# Designing an antibody Fv against a Bryobacterales putative restriction endonuclease domain

The most distinctive residue of this site was a glutamate on a short loop between two strands, flanked by alanine and glycine, whose small size leaves the backbone accessible. The target was a putative restriction endonuclease domain-containing protein from Bryobacterales, possibly a single domain of it, and the binder was an antibody Fv. All structures and binding effects described here were inferred by computation, not observed in experiments.

Target sequence: MDASDPDQYLRGAPELVIEVKSPSNTRRQLQELAALCLANGALEFWIVDPDASNVSVVRAEGSAVVYASGSCIPLAPFRGGELAVDEIFG

Starting Fv: VH: EVQLQQSGAEVVRSGASVKLSCTASGFTFKDYFVHWVKQRPEKGLEWIGWIFEEDFTLYVPKFQGKATMTADTSSNTAYLQLSSLTSEDTAVYYCNAFYWSQNGLVDYWGQGTLVTVSA VL: DIVMTQSQKFMSTSVGDRVSITCKASQNIYNYLAWYQQKPGQSPKLMIYSASTRYTGVPDRFTGSGSGTDFTLTISNMQSEDLADYFCQQILRLPLTFGAGTKLELK

Predicted starting complex, target first:
Amino acid sequence: MDASDPDQYLRGAPELVIEVKSPSNTRRQLQELAALCLANGALEFWIVDPDASNVSVVRAEGSAVVYASGSCIPLAPFRGGELAVDEIFG
Amino acid sequence: EVQLQQSGAEVVRSGASVKLSCTASGFTFKDYFVHWVKQRPEKGLEWIGWIFEEDFTLYVPKFQGKATMTADTSSNTAYLQLSSLTSEDTAVYYCNAFYWSQNGLVDYWGQGTLVTVSA
Amino acid sequence: DIVMTQSQKFMSTSVGDRVSITCKASQNIYNYLAWYQQKPGQSPKLMIYSASTRYTGVPDRFTGSGSGTDFTLTISNMQSEDLADYFCQQILRLPLTFGAGTKLELK
Repeated sequence: MDASDPDQYLRGAPELVIEVKSPSNTRRQLQELAALCLANGALEFWIVDPDASNVSVVRAEGSAVVYASGSCIPLAPFRGGELAVDEIFG
Repeated sequence: EVQLQQSGAEVVRSGASVKLSCTASGFTFKDYFVHWVKQRPEKGLEWIGWIFEEDFTLYVPKFQGKATMTADTSSNTAYLQLSSLTSEDTAVYYCNAFYWSQNGLVDYWGQGTLVTVSA
Repeated sequence: DIVMTQSQKFMSTSVGDRVSITCKASQNIYNYLAWYQQKPGQSPKLMIYSASTRYTGVPDRFTGSGSGTDFTLTISNMQSEDLADYFCQQILRLPLTFGAGTKLELK
């Protein structure tokens, strides 16, 4: 299972966009990128926060669900199944 | 009691702007995406976009430049501004507070605000 | 844009009937489908989300079914308070498009 799958770069908005939170990207910059990607075809925008060990999943319908240690992220619009957050962070 | 209270009906002139409000009571907007939906009898329901907190906005392309969503979380109020009004903007506008959690979906609707654009 | 088609604009029914309202998506939306009820002069009311999950407080005579592109809202034992417009909406991808609606009327 590939937690960092796919399309980290944008030549068009892929259906799943994953960004890792870092000192070099602000909350505002991540939100602007999320809006751009979702408006241009993305189904989900994931914000991986290594310091908090969580993943925030933003979807086009206007949900922002945070998945923390011990929980699983649904992959329904992609390959199905789910991805355990602990597999992302170890 | 949970309630979304929208501002009253507006009659405005073509070319003007109008700002509609949506105030929550019984819950706070900071945890909810606030959606705006336009309804005309002949065109049905059209989704405009959503705003989260005060500055995370997303618009469908046809409403960019026409609609501006803002919010003031301290007053628990979301706003929709419509600019350069034409007869095509005559409609009822709804706000809708939306929250998807592990315990299910929470979905509240305001009562709607009629905007009538006159020549 | 994903087009949501409700092929019947009006349906005639009687109290006690079983009514099925259909909605077809122009492309696969999995189960990302909501149903709304709207009565004259009122805002939409969420009835079903995720294609088949009843929203809080919705009577169990309302059943959502389908996945992919073909969806159905079924009202068993129709009541007079169920006379309304019913809209589907896809919530997978922008714009979050609605069907044109199906109005239930008394025979």

Numbering runs sequentially along each chain and follows no antibody scheme. Binder residues are marked heavy or light, and all others belong to the target.

In the starting model, loops from both chains surrounded the glutamate, E61, and its neighbours A60 and G62. CDR-H2 also lay along the helical stretch from R27 to L38, while the light chain reached E15, L43 and P77. Each variant was compared with the template, the best design up to that point.

## 1. Heavy H35M

For heavy H35M, the model expected binding to fall sharply. The histidine, in CDR-H1, had hydrogen bonded to the backbone of E61. With methionine, the Fv could not be placed on the target with confidence, so the new contacts were unknown. Methionine cannot donate a side-chain hydrogen bond, which suggested that this spot needed a polar partner for the loop backbone. Histidine stayed.

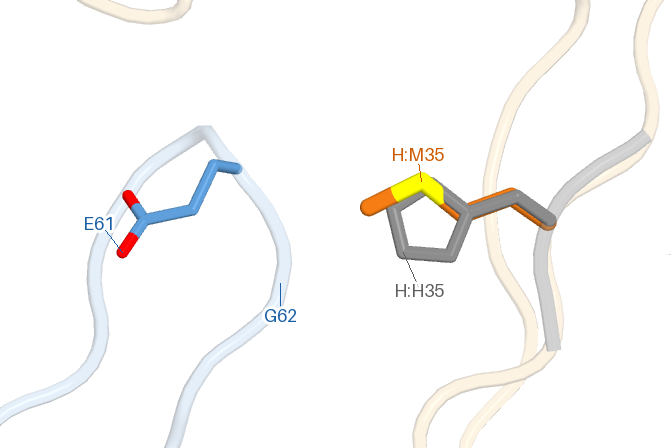
Heavy H35M laid onto the template's pose near E61 and G62, with the old side chain gray, the new one orange and target residues blue. Dashes in these pictures mark polar contacts in a single prediction; only those that persist from model to model count as bonds in the text.

## 2. Heavy W50H

Grafting heavy W50H onto the template greatly loosened its predicted grip. In CDR-H2, the tryptophan had hydrogen bonded to the A60 backbone and rested against G62. The histidine variant yielded no reliable pose. Although histidine also carries a ring NH, it is much smaller, and it probably could not both reach the backbone and cover the glycine. The mutation was dropped.

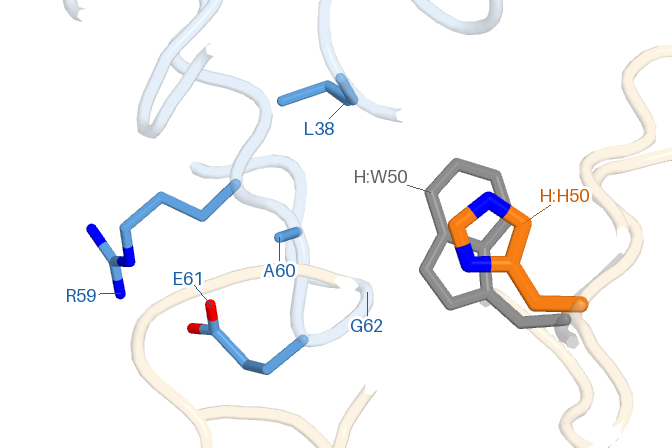
Heavy W50H laid onto the template's pose, with L38, R59, A60, E61 and G62.

## 3. Heavy F33T

Heavy F33T, in CDR-H1, had a roughly neutral influence on predicted binding. Phenylalanine had spread across G62, S63 and A64. Threonine touched only G62 but hydrogen bonded to its backbone. Elsewhere, heavy W100 gained a hydrogen bond to E61 and heavy F98 lost contact with G62. The new polar interactions may have offset the lost surface, but with no net gain the template kept phenylalanine.

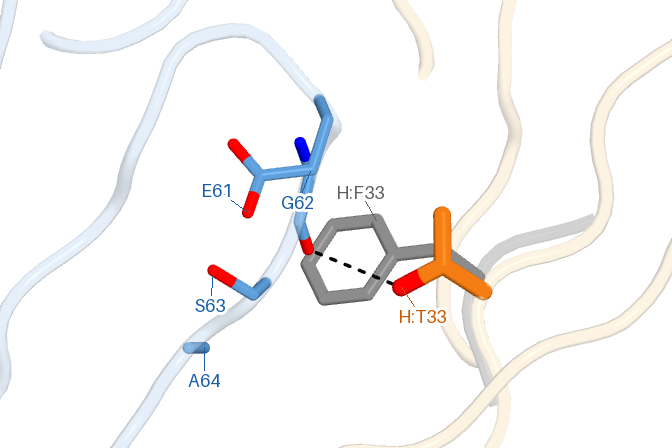
Heavy F33T beside E61, G62, S63 and A64.

## 4. Light I91V

In silico, the affinity of the light I91V variant was on par with the template's. The CDR-L3 isoleucine had leaned on E61, whereas valine, one carbon shorter, only grazed it. Heavy W100 again picked up a hydrogen bond to E61. Close hydrophobic contact from this position seemed to be worth little, and the template was unchanged.

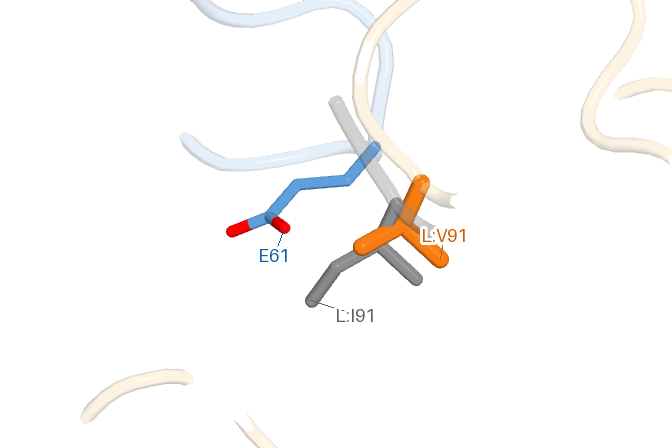
Light I91V next to E61.

## 5. Light L92D

With light L92D, the binder's engagement with the target was predicted to be impaired. This CDR-L3 leucine had sat against L43, while aspartate made only glancing contact with L43, R59 and A60 and formed no salt bridge with the arginine.

The heavy chain shifted too: heavy F33 traded S63 and A64 for A35, heavy W50 traded G62 for A39, and heavy H35 settled against E61. Losing the hydrophobic pairing with L43 was a likely cause of the decline, and leucine was retained.

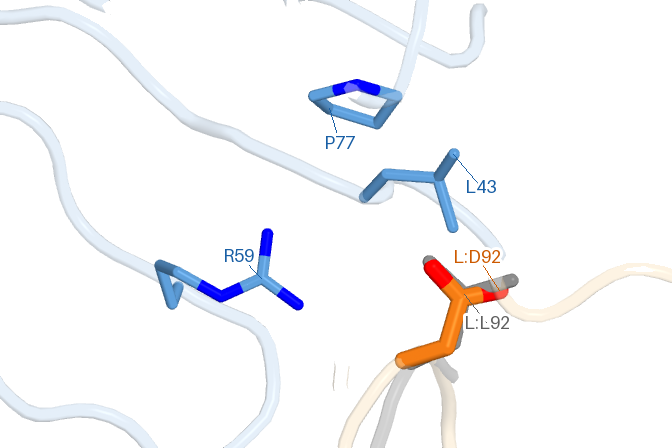
Light L92D with L43, R59 and P77.

## 6. Light R93F

The light R93F form of the binder was computed to grip the target less tightly. From CDR-L3, arginine had formed a salt bridge with E15, hydrogen bonded to the G41 backbone and lain along L43. Phenylalanine preserved only the L43 contact. The charged, hydrogen-bonding tip of the arginine therefore appeared to supply something that packing alone could not, and arginine remained.

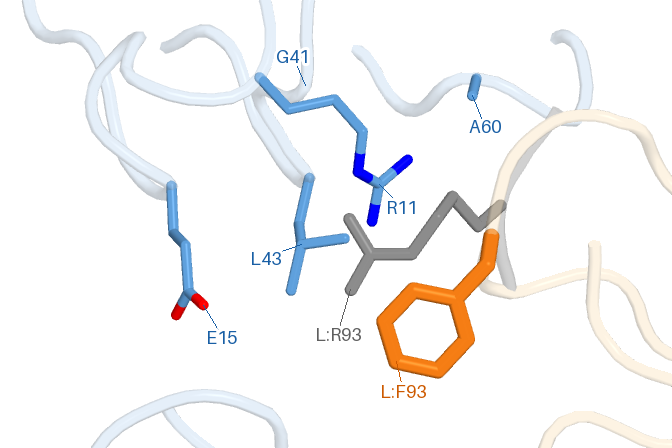
Light R93F among R11, E15, G41, L43 and A60.

## 7. Light Y30A

For light Y30A, the model expected binding to hold. The CDR-L1 tyrosine had packed against P77 and hydrogen bonded to its backbone, and alanine made no lasting contact. Those interactions evidently added little, perhaps because they lay at the rim of the site, where water competes for hydrogen bonds. The mutation brought no advantage and was not adopted.

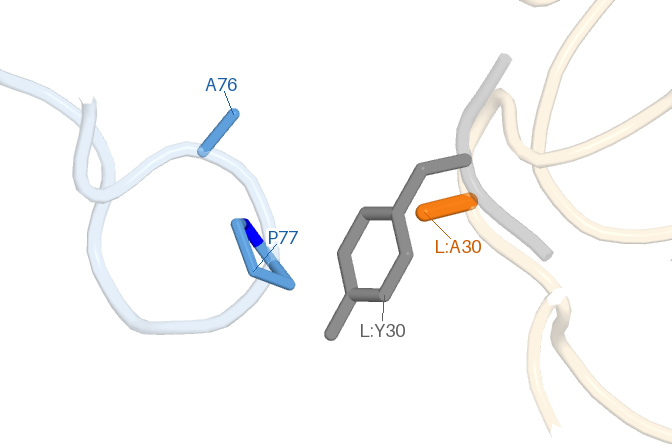
Light Y30A near A76 and P77.

## 8. Light Y32F

Introducing light Y32F severely weakened the predicted hold on the target. Also in CDR-L1, this tyrosine had rested on P77. Phenylalanine had no persistent target contact, and heavy F98 came away from G62. Only a hydroxyl had been removed, and it had shown no hydrogen bond to the target, so the contacts did not explain a loss this large. Tyrosine was kept.

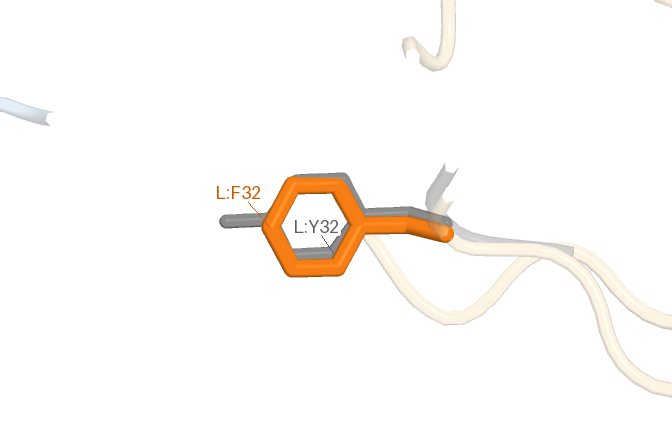
Light Y32F, with the template laid onto the variant's pose and no target residue close enough to draw.

## 9. Light I91T

Light I91T, within CDR-L3, favored binding in the model. Like valine before it, threonine only brushed E61, where isoleucine had packed against it, so the contacts offered no direct explanation. Threonine is about the size of valine, however, and valine had been neutral. That pointed to the hydroxyl, which may have suited the surroundings of a charged glutamate better than a methyl group did. This variant became the template.

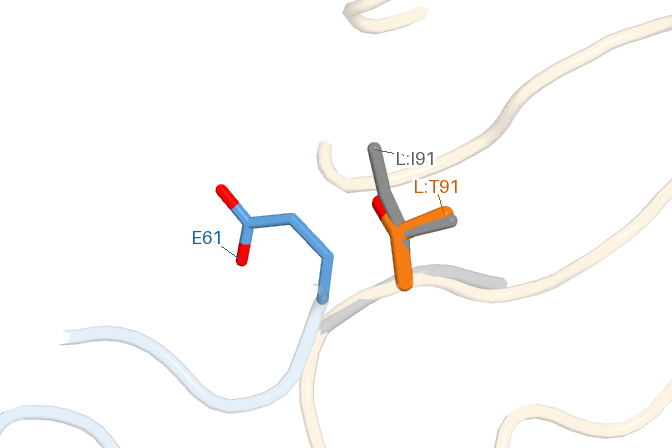
Light I91T next to E61.

## 10. Light T53N

The computed affinity of the light T53N variant matched that of the new template. Neither threonine nor asparagine at this CDR-L2 position made sustained contact with the target. Exchanging small polar residues away from the interface would be expected to matter little, and the mutation was not carried forward.

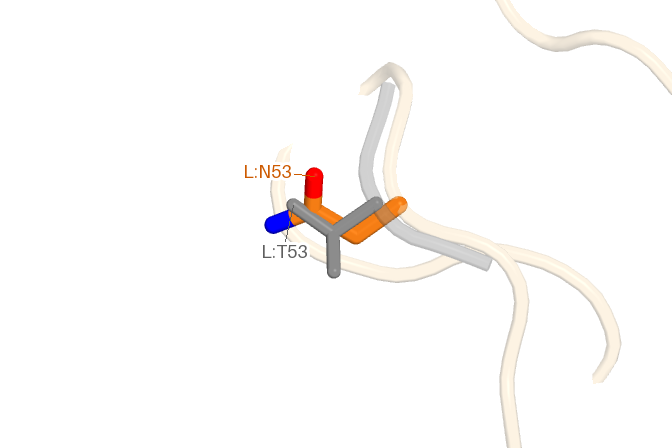
Light T53N, with no target residue close enough to draw.

## 11. Heavy L58M

Once the binder took on heavy L58M, its modelled engagement suffered. In the template, this CDR-H2 leucine had packed against A35 and L38 on the target's helix. Methionine found no stable contact, and nearby heavy F56 lost its contact with V58. Both side chains are hydrophobic, so shape was the likelier issue: branched leucine seemed to sit on the helix better than the flexible, unbranched methionine. Leucine stayed.

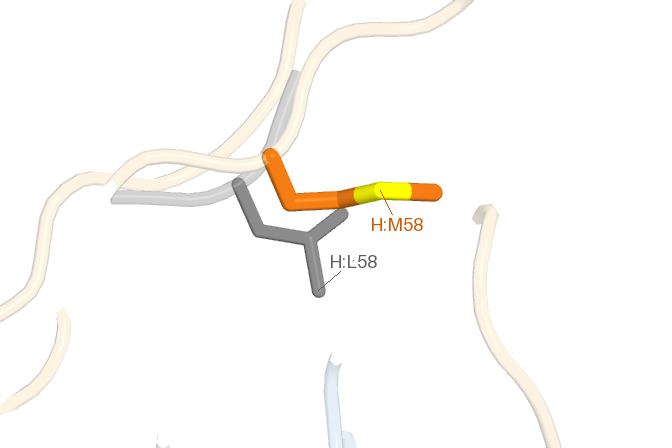
Heavy L58M, with the template laid onto the variant's pose and no target residue close enough to draw.

## 12. Heavy F33I

The heavy F33I form was predicted to hold the target less firmly. Isoleucine kept phenylalanine's contacts with G62 and S63 but missed A64. Heavy H35 gained packing against E61, while heavy F56 lost A34 and V58, and heavy F98 lost G62.

Threonine had been tolerated here, albeit on the earlier template, so an aromatic ring was not essential. Isoleucine may have fared worse because it offered neither the ring's broad coverage nor threonine's hydrogen bond. It was not kept.

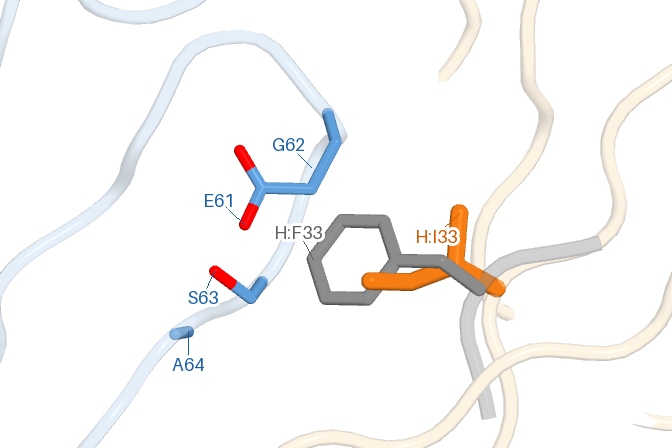
Heavy F33I beside E61, G62, S63 and A64.

## 13. Light L92G

For light L92G, the model expected binding to fall. Leucine's packing on L43 gave way to faint contacts with A42, L43 and A60. Light Y30 now reached L43 and hydrogen bonded to E15, and heavy H35 packed against E61, but heavy F56 lost A34 and A35, and heavy F98 lost G62.

Glycine and aspartate had both given up the leucine pairing and both had lowered predicted binding, which argued for hydrophobic bulk at this position. Glycine may also have made CDR-L3 more flexible. The template kept its leucine.

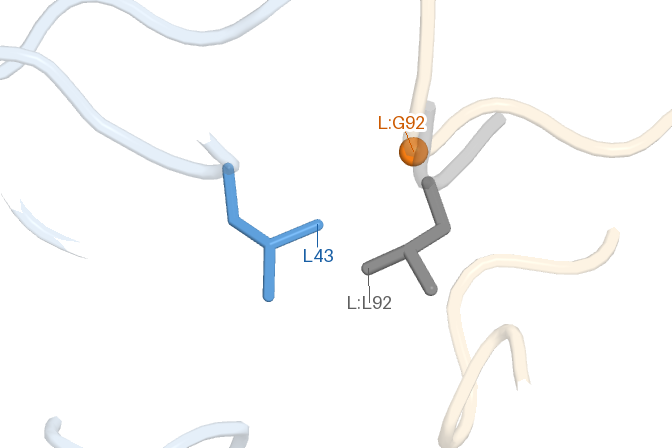
Light L92G next to L43.

## 14. Light L94S

Grafting light L94S onto the template improved its predicted grip. The CDR-L3 leucine had contacted L38 and A60, whereas serine sat against A39. Light R93 gained packing on G41 and light L96 on A60, while heavy F56 lost A35 and heavy Q102 lost Y67. The smaller side chain may have let the rest of CDR-L3 settle closer to the target. The variant, carrying light I91T/L94S, became the template.

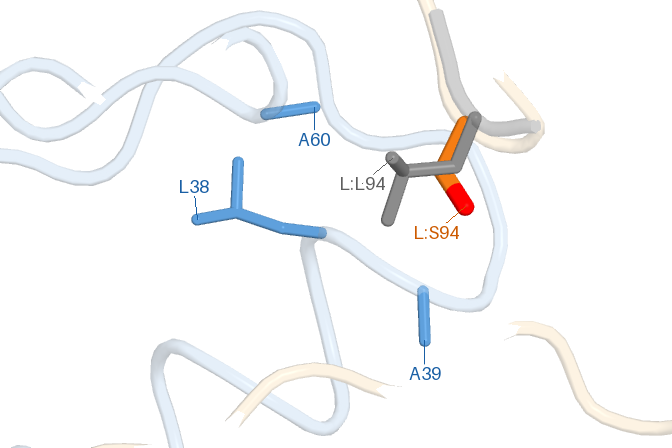
Light L94S with L38, A39 and A60.

## 15. Heavy S101T

Heavy S101T, in CDR-H3, had no appreciable influence on predicted binding. Neither serine nor threonine engaged the target consistently, so the added methyl group presumably had nothing there to pack against. Serine remained.

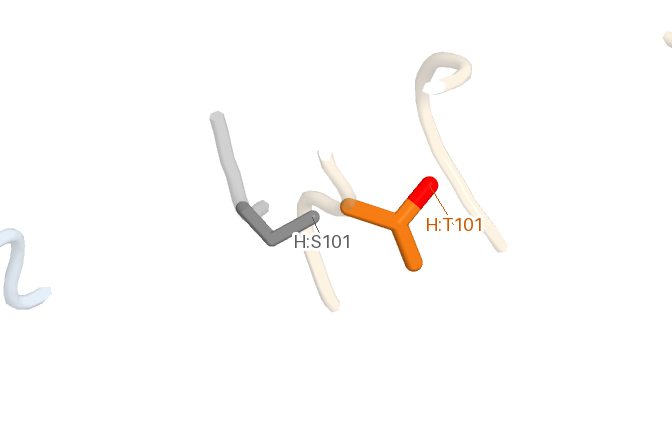
Heavy S101T, with no target residue close enough to draw.

## 16. Heavy W100K

In silico, the affinity of the heavy W100K variant improved over the template's. The CDR-H3 tryptophan had packed against S63. Lysine kept that contact, lay along E61 and formed a salt bridge with it, although it also came near the positive charge of R59.

Heavy Q102 gained a hydrogen bond to the V66 backbone, heavy F56 regained A35, and heavy L58 reached A60. In exchange, heavy D55 lost a salt bridge with R27, light R93 its packing on G41, and light S94 its contact with A39. Pairing with E61 plausibly outweighed these losses and any repulsion from R59. The mutation was kept.

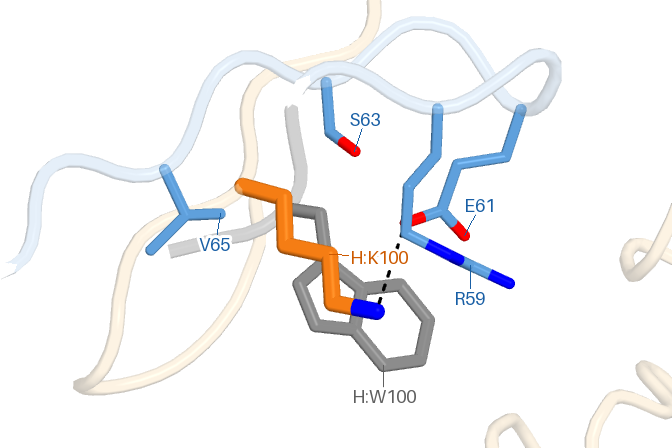
Heavy W100K with R59, E61, S63 and V65.

## The resulting design

The best design combined heavy W100K with light I91T/L94S. It was predicted to bind far better than the starting Fv, and its interface was modelled with confidence.

Final Fv: VH: EVQLQQSGAEVVRSGASVKLSCTASGFTFKDYFVHWVKQRPEKGLEWIGWIFEEDFTLYVPKFQGKATMTADTSSNTAYLQLSSLTSEDTAVYYCNAFYKSQNGLVDYWGQGTLVTVSA VL: DIVMTQSQKFMSTSVGDRVSITCKASQNIYNYLAWYQQKPGQSPKLMIYSASTRYTGVPDRFTGSGSGTDFTLTISNMQSEDLADYFCQQTLRSPLTFGAGTKLELK

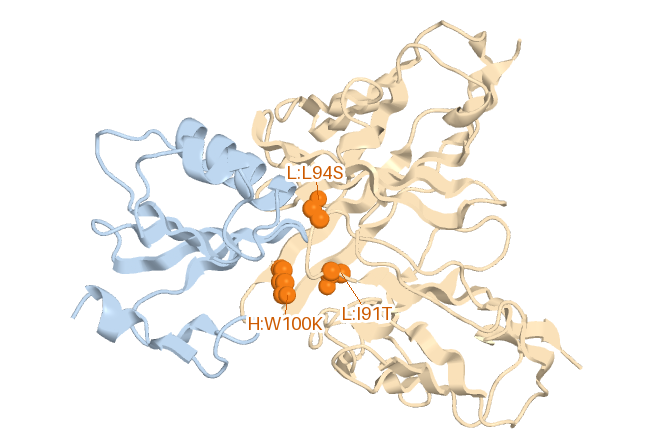
The whole final complex, with the target pale blue, the binder pale orange and side chains that differ from the start as orange spheres.

## What the target wanted from a binder

The predictions favored a binder built around the A60–G62 loop. Heavy H35 and heavy W50 hydrogen bonded to its backbone, and heavy K100 paired with the charge of E61. Heavy position 33 accepted either a broad aromatic ring or a hydrogen-bonding threonine. Nearby, small polar residues were preferred at light 91 and 94. In the final model, light T91 used its backbone to hydrogen bond to R59, while light S94 made no lasting contact.

Around that core, the models favored leucine at heavy 58 against A35 and L38, leucine at light 92 against L43, arginine at light 93 for E15 and the G41 backbone, and tyrosine at light 32, which ended up against R59 and P77. Heavy F56 covered the helix, and heavy E53 and D55 paired with R27 and R28, but these were never mutated, so their importance was untested.

The predictions argued most strongly against heavy H35M, heavy W50H and the seemingly conservative light Y32F. They also disfavored heavy F33I, heavy L58M, light R93F and stripping the hydrophobic side chain from light 92. Light 30, light 53 and heavy 101 were indifferent to the one substitution tried at each.